The surface covered by this antibody Fv was a mostly helical, highly charged patch on a bacterial protein of the GYD domain superfamily, where lysines lay close to glutamates. All structures here were modelled, and every effect on binding is a prediction rather than a measurement.

Target sequence: MPTYVMLSKLTEAGRKTVKKKPARTKEVNKEIEAMGGKVLAQYAVLGPYDYISVVEARDNETIARISMELGSRGTVEIMTLAAVSL

Starting design: VH: QVQLVQSGAEVKKPGASVKVSCKASGYTFTRHYINWVRQAPGQGLEWMGWISPFSGATNYAQKVQGRVTMTADTSTSTAYMDLRSLRSDDTAVYYCARELPPELGDGLDVWGQGTTVTVSS VL: DIVMTQTPLSLSVTPGQPASISCKSSQSLQTSGGENYLYWYLQKPGQPPQLLIYKASNRFSGVPDRFSGSGSGTDFTLKISRVEAEDVGIYYCMQTLEVPYTFGQGTKVEIK

The predicted pose of the binder on its target:
């Protein structure tokens, strides 16, 4: 199955949500899995993004649907990269 | 059809505990946080905390921190609020309330009917 | 904690006339995306609160269009364009921007 890298940046609303509901990130990961994405690895990072998630999904349409669903909530902005194994 | 049905009224003495139940129906129980809000006689609304039925994560208002335990049983779709070391100023109607879907924020869209807890000597 | 202040605390209205309730927060409830984490509730006599308005200005499902919310930041208003007998009760504003979630003191609306 294809692999994708999701670079996530919290919005101000997202930062407020994480502060008041710190378990929410783990809950969102399980929602990703229910939409057909397998989270292989995830990191909180320093710099212009807040999280990096390595996700397997069946195809571009699946990962695009996941990205759009998460982004539509207004808590995160996502840049999704298609990845190839080296 | 979305409903929260709470357990019946309770009369307690100071120092006792009370456990209020909140049975959910008509929706996927694990997809919404449950909040507890109380209202003393003739007073306004006071938020007590919330629980995620999905993860078991909780947040309690500071005023009740250390005296309250919120739990959820996903097999029965029931949330519980256990308040210990009761005082007369805990006399109130206790409500459970469901949070809105994430895209609509954290507002409370469905409320239980309320459970009256009276603490008297 | 974010303090929510409602005015007036009591309001007596002739049937069919408009009513307006103010809610002020001790800090901004608005995010950079422009959304306001402010909610309006009506508690009719002997009933639990019911949601009227979410995110400051959106009518909840089944709420009559005579109810409208407006405002942003720290200043919010609930308007009832024509008060009916069934609108009697106590109105609360609530914020969920931060825990603890906090309510205004309530505004009692009654028919004169």
């Amino acid at each position: 199955m294809p692999t994708y890298v999701m670079l996530s940046k919290l919005t101000e609303a997202g930062r407020k949500t994480v502060k008041k509901k710190p378990a929410r990130t783990k809950e969102v990961n399980k929602e990703i899995e229910a939409m057909g994405g397998k989270v292989l690895a995830q990191y909180a990072v320093l710099g212009p993004y807040d999280y990096i998630s390595v996700v397997e999904a069946r195809d571009n349409e699946t990962i695009a649907r996941i990205s759009m669903e998460l982004g539509s909530r207004g808590t995160v902005e996502i840049m999704t990269l298609a990845a190839v194994s080296l | 059809q979305v409903q929260l049905v709470q357990s019946g009224a309770e009369v307690k003495k100071p120092g006792a505990s009370v456990k209020v139940s909140c049975k959910a129906s008509g929706y996927t129980f694990t997809r919404h946080y449950i909040n507890w809000v109380r209202q003393a006689p003739g007073q306004g609304l006071e938020w007590m905390g919330w629980i995620s039925p999905f993860s078991g994560a909780t947040n309690y208002a500071q005023k009740v921190q250390g005296r309250v335990t919120m739990t959820a049983d996903t097999s029965t779709s029931t949330a519980y609020m256990d308040l210990r070391s009761l005082r007369s100023d805990d006399t109130a109607v206790y409500y459970c309330a469901r949070e809105l879907p994430p895209e609509l924020g954290d507002g409370l869209d469905v409320w239980g009917q309320g459970t009256t807890v009276t603490v008297s000597s | 904690d974010i303090v929510m202040t409602q005015t007036p605390l009591s309001l007596s209205v002739t049937p069919g006339q408009p009513a307006s309730i103010s809610c002020k927060s001790s800090q901004s409830l608005q995010t950079s995306g422009g959304e306001n984490y402010l909610y309006w509730y009506l508690q009719k006599p002997g009933q639990p609160p019911q949601l009227l308005i979410y995110k400051a200005s959106n009518r909840f499902s089944g709420v009559p269009d005579r109810f409208s919310g407006s405002g942003s930041g720290t200043d919010f208003t609930l308007k009832i364009s024509r008060v009916e007998a069934e609108d009697v009760g106590i109105y609360y504003c609530m914020q969920t921007l931060e825990v603890p979630y906090t309510f205004g003191q309530g505004t009692k609306v009654e028919i004169k």

Binder residues are labelled heavy or light and numbered sequentially along each chain. Each variant was built on the parent sequence, meaning the best design up to that point.

The first variant carried heavy Y33→L in CDR-H1, and predicted affinity fell sharply. The tyrosine had rested against target K21 and E27 and hydrogen-bonded to E27. With leucine, the complex could not be modelled reliably. Loss of both the broad ring and the hydroxyl was a plausible cause, and the tyrosine stayed.

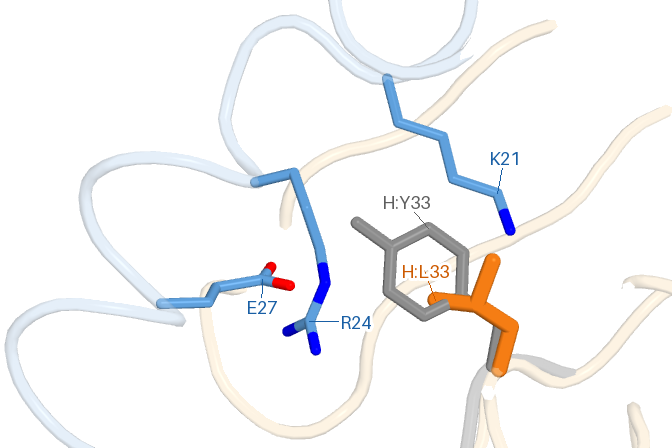
Heavy Y33→L laid onto the parent's pose near target K21, R24 and E27, with the old side chain gray, the new one orange and target residues blue. These views use one predicted model apiece and draw its polar contacts as dashes; the text goes by what most predictions agree on, which may be fewer bonds.

Heavy E99→T, in CDR-H3, was strongly disfavored by the calculation. The glutamate had formed a salt bridge with target K21, whereas the threonine variant had no dependable placement on the target. A short, neutral side chain probably left that lysine's charge poorly compensated.

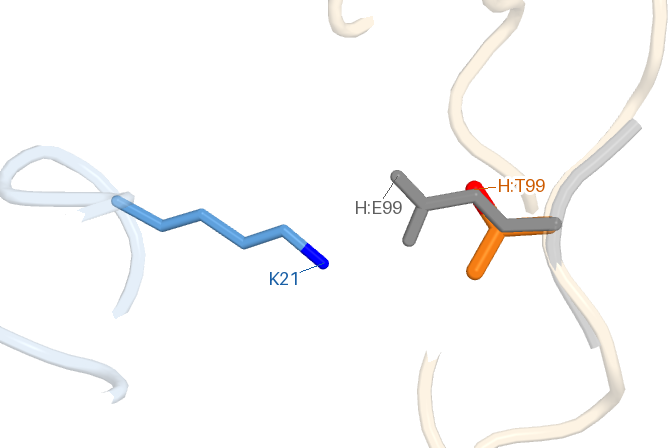
Heavy E99→T laid onto the parent's pose beside target K21.

With heavy F54→Y in CDR-H2, predicted affinity was essentially unchanged. The phenylalanine lay against target E27 and K30. Tyrosine kept those contacts, reached target E31 and hydrogen-bonded to the backbone of K30 and E31. The new bonds may only have repaid the cost of stripping water from the hydroxyl, and the substitution was not kept.

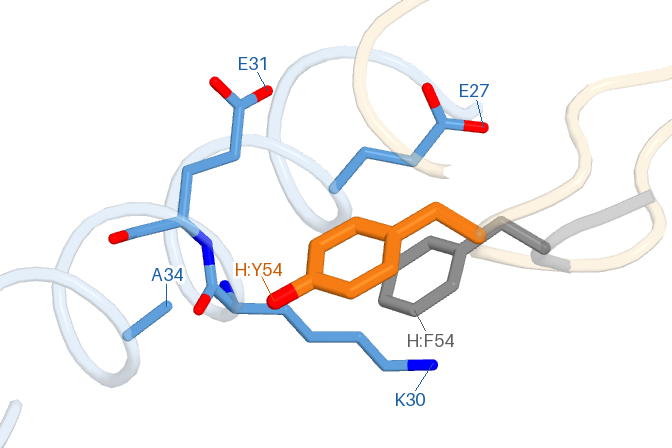
Heavy F54→Y with target E27, K30, E31 and A34.

Light E98→D, in CDR-L3, left the modelled interaction about as strong as before. The shorter acid gave up a salt bridge to target K16 and only grazed target K20, which suggested that this particular bridge contributed little. The parent sequence remained the starting design.

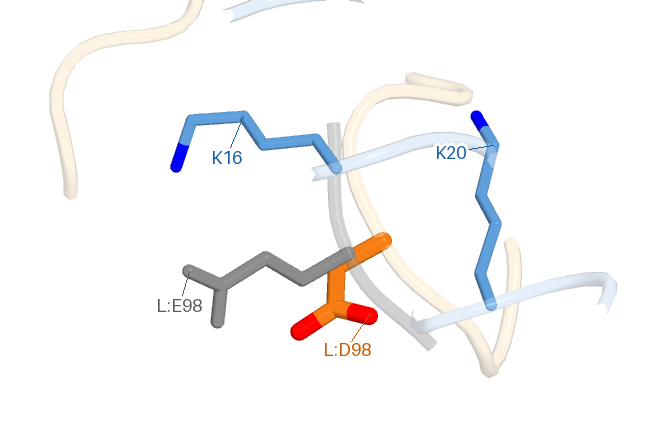
Light E98→D with target K16 and K20.

The next variant, heavy P102→Y/light L97→D, was predicted to bind more tightly. In CDR-H3, the proline had scarcely reached target R24, while tyrosine lay against that arginine and hydrogen-bonded to it. In CDR-L3, aspartate replaced leucine's nonpolar contact with target K16 by a salt bridge. Heavy Y33 also gained contact with target R24, and heavy E103 with target R73. Both substitutions offered polar partners to basic residues, but neither was tested alone, so the credit could not be divided. Both entered the parent sequence.

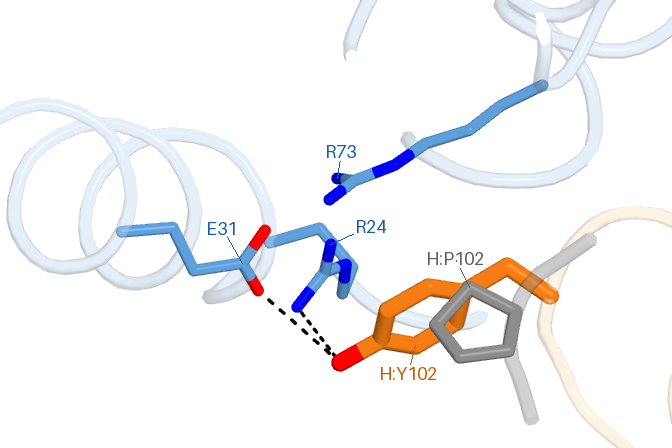
Heavy P102→Y with target R24, E31 and R73.

Heavy A57→L, in CDR-H2, made the modelled interaction much weaker. Alanine had only brushed target A23 and E27. Leucine pressed against target P22 and A23, and heavy Y33 lost its contact with target R24. The added bulk may have shifted the binder away from a better fit, and alanine was retained.

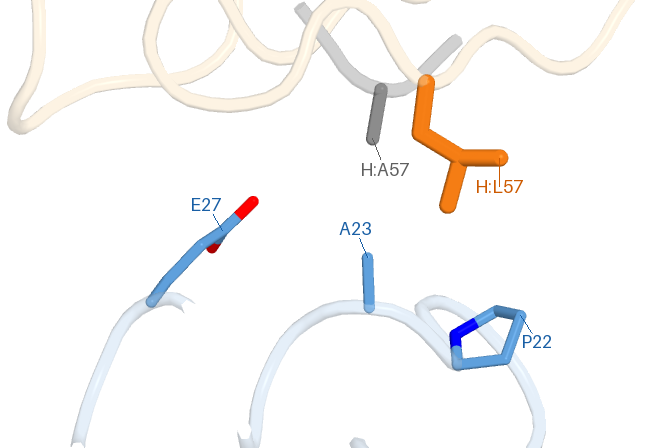
Heavy A57→L with target P22, A23 and E27.

Light T31→I, in CDR-L1, raised predicted affinity. In the parent sequence the threonine leaned on target E12, while isoleucine spanned E12, A13 and K16. A larger nonpolar side chain likely suited the alanine methyl and the carbon stems of its charged neighbors. This substitution was carried forward.

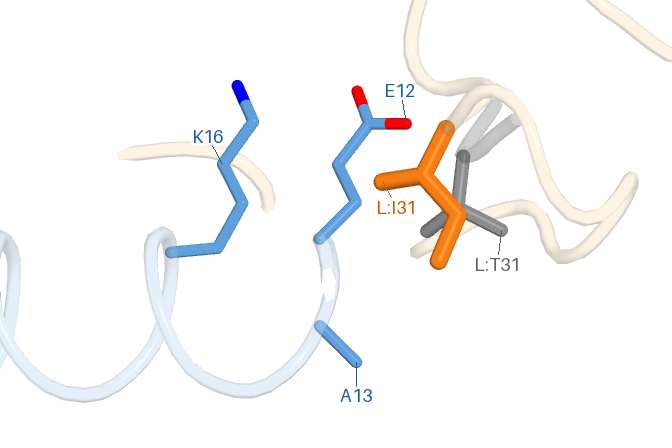
Light T31→I with target E12, A13 and K16.

The pair heavy D106→N/light I31→L was predicted to bind far more weakly and was dropped. The CDR-H3 aspartate had made salt bridges with target K20 and K21, but asparagine offered only a hydrogen bond to K20. Leucine touched the same target residues as isoleucine. The lost charge was therefore the likelier cause, although the variant did not isolate it.

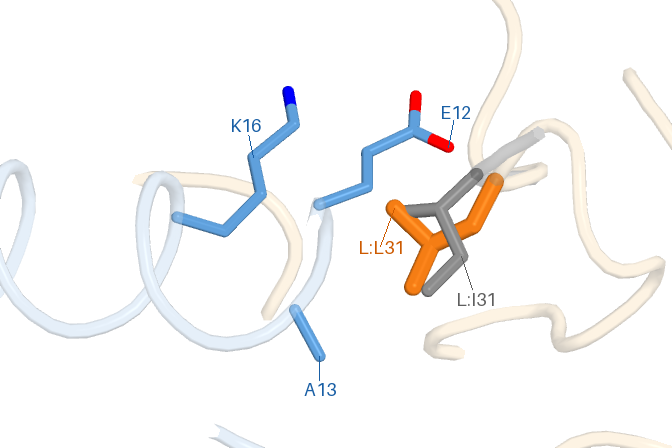
Light I31→L with target E12, A13 and K16.

Light G33→N, in CDR-L1, was neither favored nor disfavored by the calculation. Glycine had been at the very edge of contact with target E12, and asparagine found no consistent partner. The position appeared peripheral, and glycine stayed.

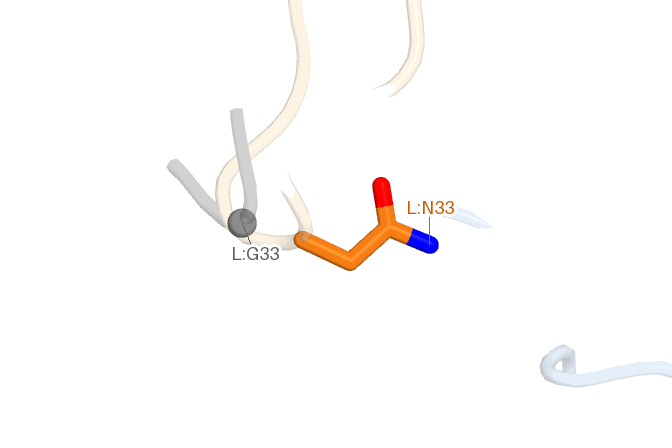
Light G33→N, with no target residue near enough to be drawn.

After heavy Y102→Q, predicted affinity held roughly level. Glutamine preserved the hydrogen bond to target R24 and lay against target R73 and T75, whereas tyrosine had lain against R24 itself. An aromatic ring thus seemed optional if a polar group could reach the arginine. The parent sequence kept tyrosine.

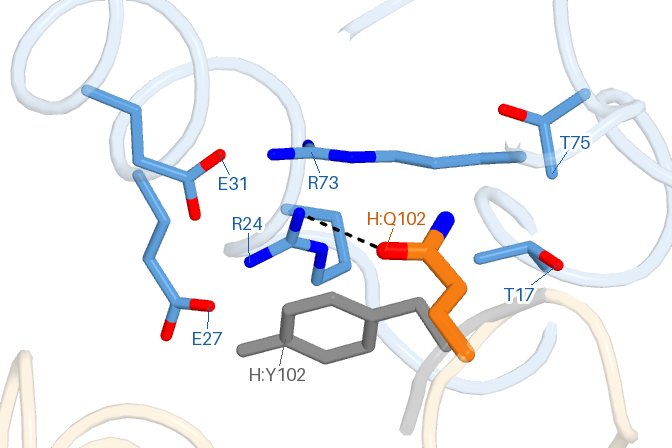
Heavy Y102→Q among target residues including R24, R73 and T75.

Heavy F54→L was favored by the calculation and joined the parent sequence. Leucine maintained contact with target E27 and K30, added E31, and made a backbone hydrogen bond with K30. Elsewhere, heavy R31 gained a salt bridge to target E69, while light I31 lost touch with target K16. Tyrosine had also reached target E31 without benefit, so that contact alone did not explain the gain. The smaller side chain perhaps let the heavy chain settle differently.

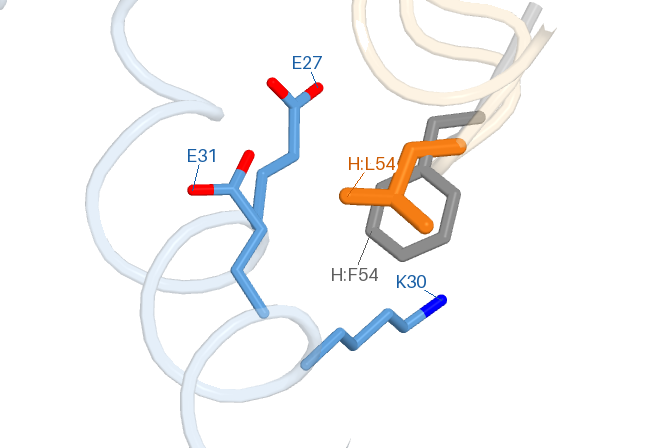
Heavy F54→L with target E27, K30 and E31.

For heavy Y33→W/light S32→T, the modelled interaction got weaker. Tryptophan reproduced the tyrosine's contacts with target K21, R24 and E27, including the hydrogen bond to E27. In CDR-L1, threonine kept serine's hydrogen bond to target E12 and added one through the backbone. These contacts did not account for the decline, and neither substitution could be singled out. Both were left behind.

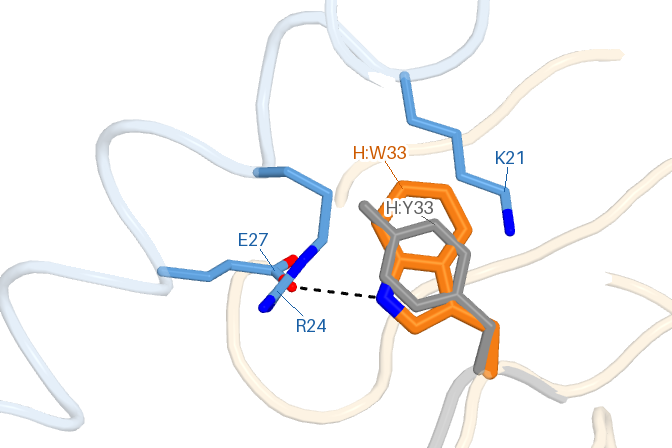
Heavy Y33→W with target K21, R24 and E27.

Heavy L54→Y/heavy S55→H brought a large fall in predicted affinity and was discarded. Tyrosine lacked leucine's contact with target E31 and its backbone bond to K30. Histidine sat against target A23 and E27 without serine's hydrogen bond to E27. Light I31 regained target K16, but heavy R31 lost its bridge to target E69 and heavy Y33 lost target R24. Since tyrosine had earlier matched phenylalanine, giving up leucine probably explained part of the fall, with the bulky histidine adding to it.

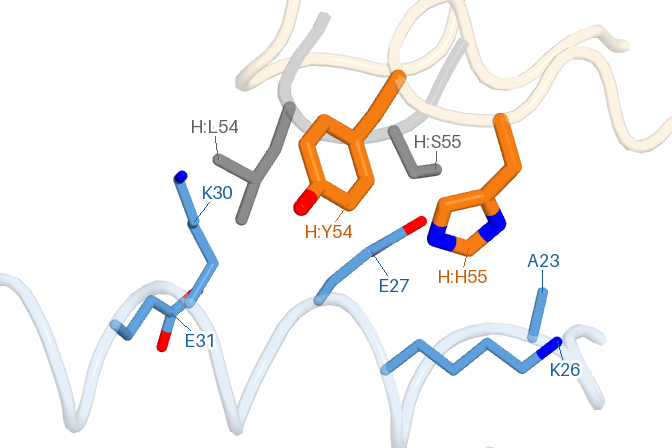
Heavy L54→Y/heavy S55→H with target A23, K26, E27, K30 and E31.

The variant with heavy Y33→K was predicted to bind much more weakly. Where tyrosine had fitted among target K21, R24 and E27, lysine yielded no trustworthy model of the complex. It might in principle have paired with the glutamate, but removing the ring and placing a positive charge near two basic residues likely outweighed that.

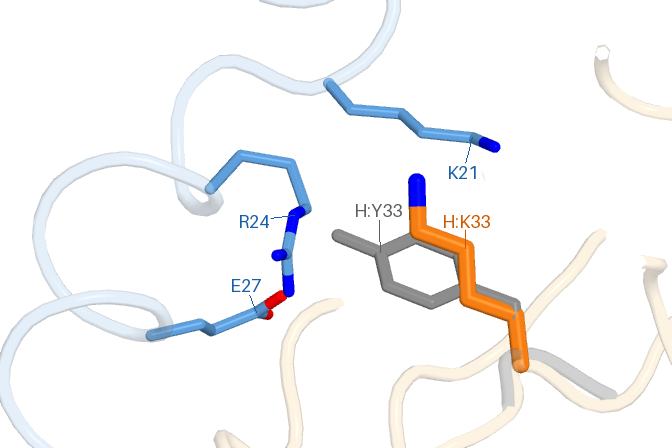
Heavy Y33→K laid onto the parent's pose near target K21, R24 and E27.

Light T96→Y, in CDR-L3, made no clear difference to predicted affinity and was not adopted. The backbone hydrogen bond to target K20 persisted, and tyrosine added a hydrogen bond to target K21. Meanwhile, heavy Y102 traded its packing against target R24 and R73 for A13 and G74, and heavy R31 lost its bridge to target E69. The gains and losses may have cancelled.

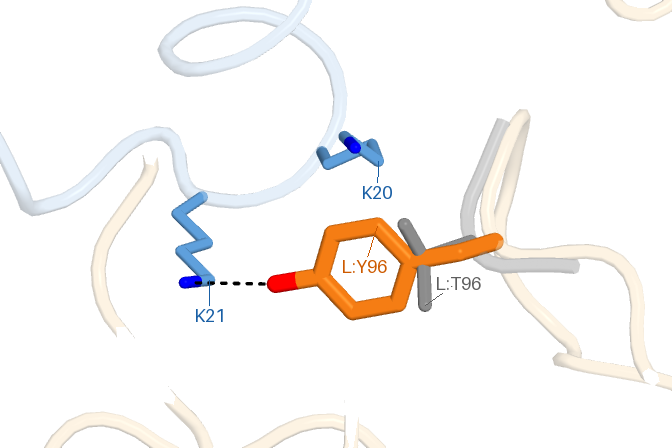
Light T96→Y with target K20 and K21.

The best design overall carried heavy F54→L/heavy P102→Y/light T31→I/light L97→D. It was predicted to bind far more tightly than the starting design, and its interface was modelled with confidence.

Final design: VH: QVQLVQSGAEVKKPGASVKVSCKASGYTFTRHYINWVRQAPGQGLEWMGWISPLSGATNYAQKVQGRVTMTADTSTSTAYMDLRSLRSDDTAVYYCARELPYELGDGLDVWGQGTTVTVSS VL: DIVMTQTPLSLSVTPGQPASISCKSSQSLQISGGENYLYWYLQKPGQPPQLLIYKASNRFSGVPDRFSGSGSGTDFTLKISRVEAEDVGIYYCMQTDEVPYTFGQGTKVEIK

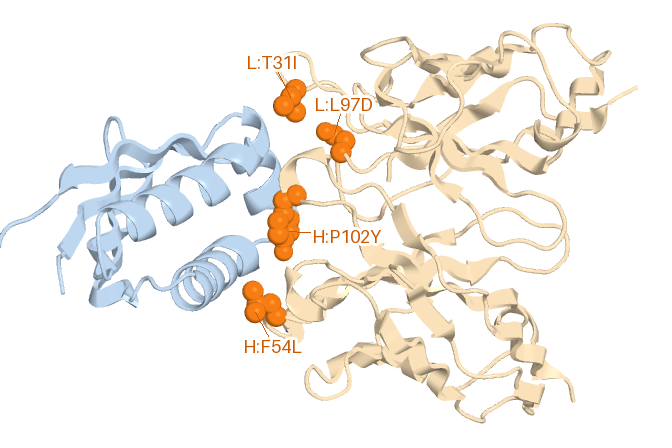
The whole final complex, with the target pale blue, the binder pale orange and the side chains that differ from the start as orange spheres.

Taken together, the predictions favored acids facing the target's lysines: heavy E99 at K21, heavy D106 at K20 and K21, and light D97 at K16, although the last two were tested only in paired substitutions. They favored tyrosine at heavy 33, which shared target K21 with heavy W50 and joined the small hydroxyl side chains of heavy S52 and S55 in hydrogen-bonding to target E27. Around this center, the preferred choices were isoleucine at light 31 over target E12 and A13, leucine at heavy 54 against target E27, K30 and E31, and a hydrogen-bonding tyrosine or glutamine at heavy 102 for target R24. Extra hydrogen bonds alone did not ensure a predicted gain. The calculations argued against neutralizing the acids near target K21, replacing heavy Y33 with an aliphatic or basic residue, and adding bulk at heavy 57 or, probably, heavy 55.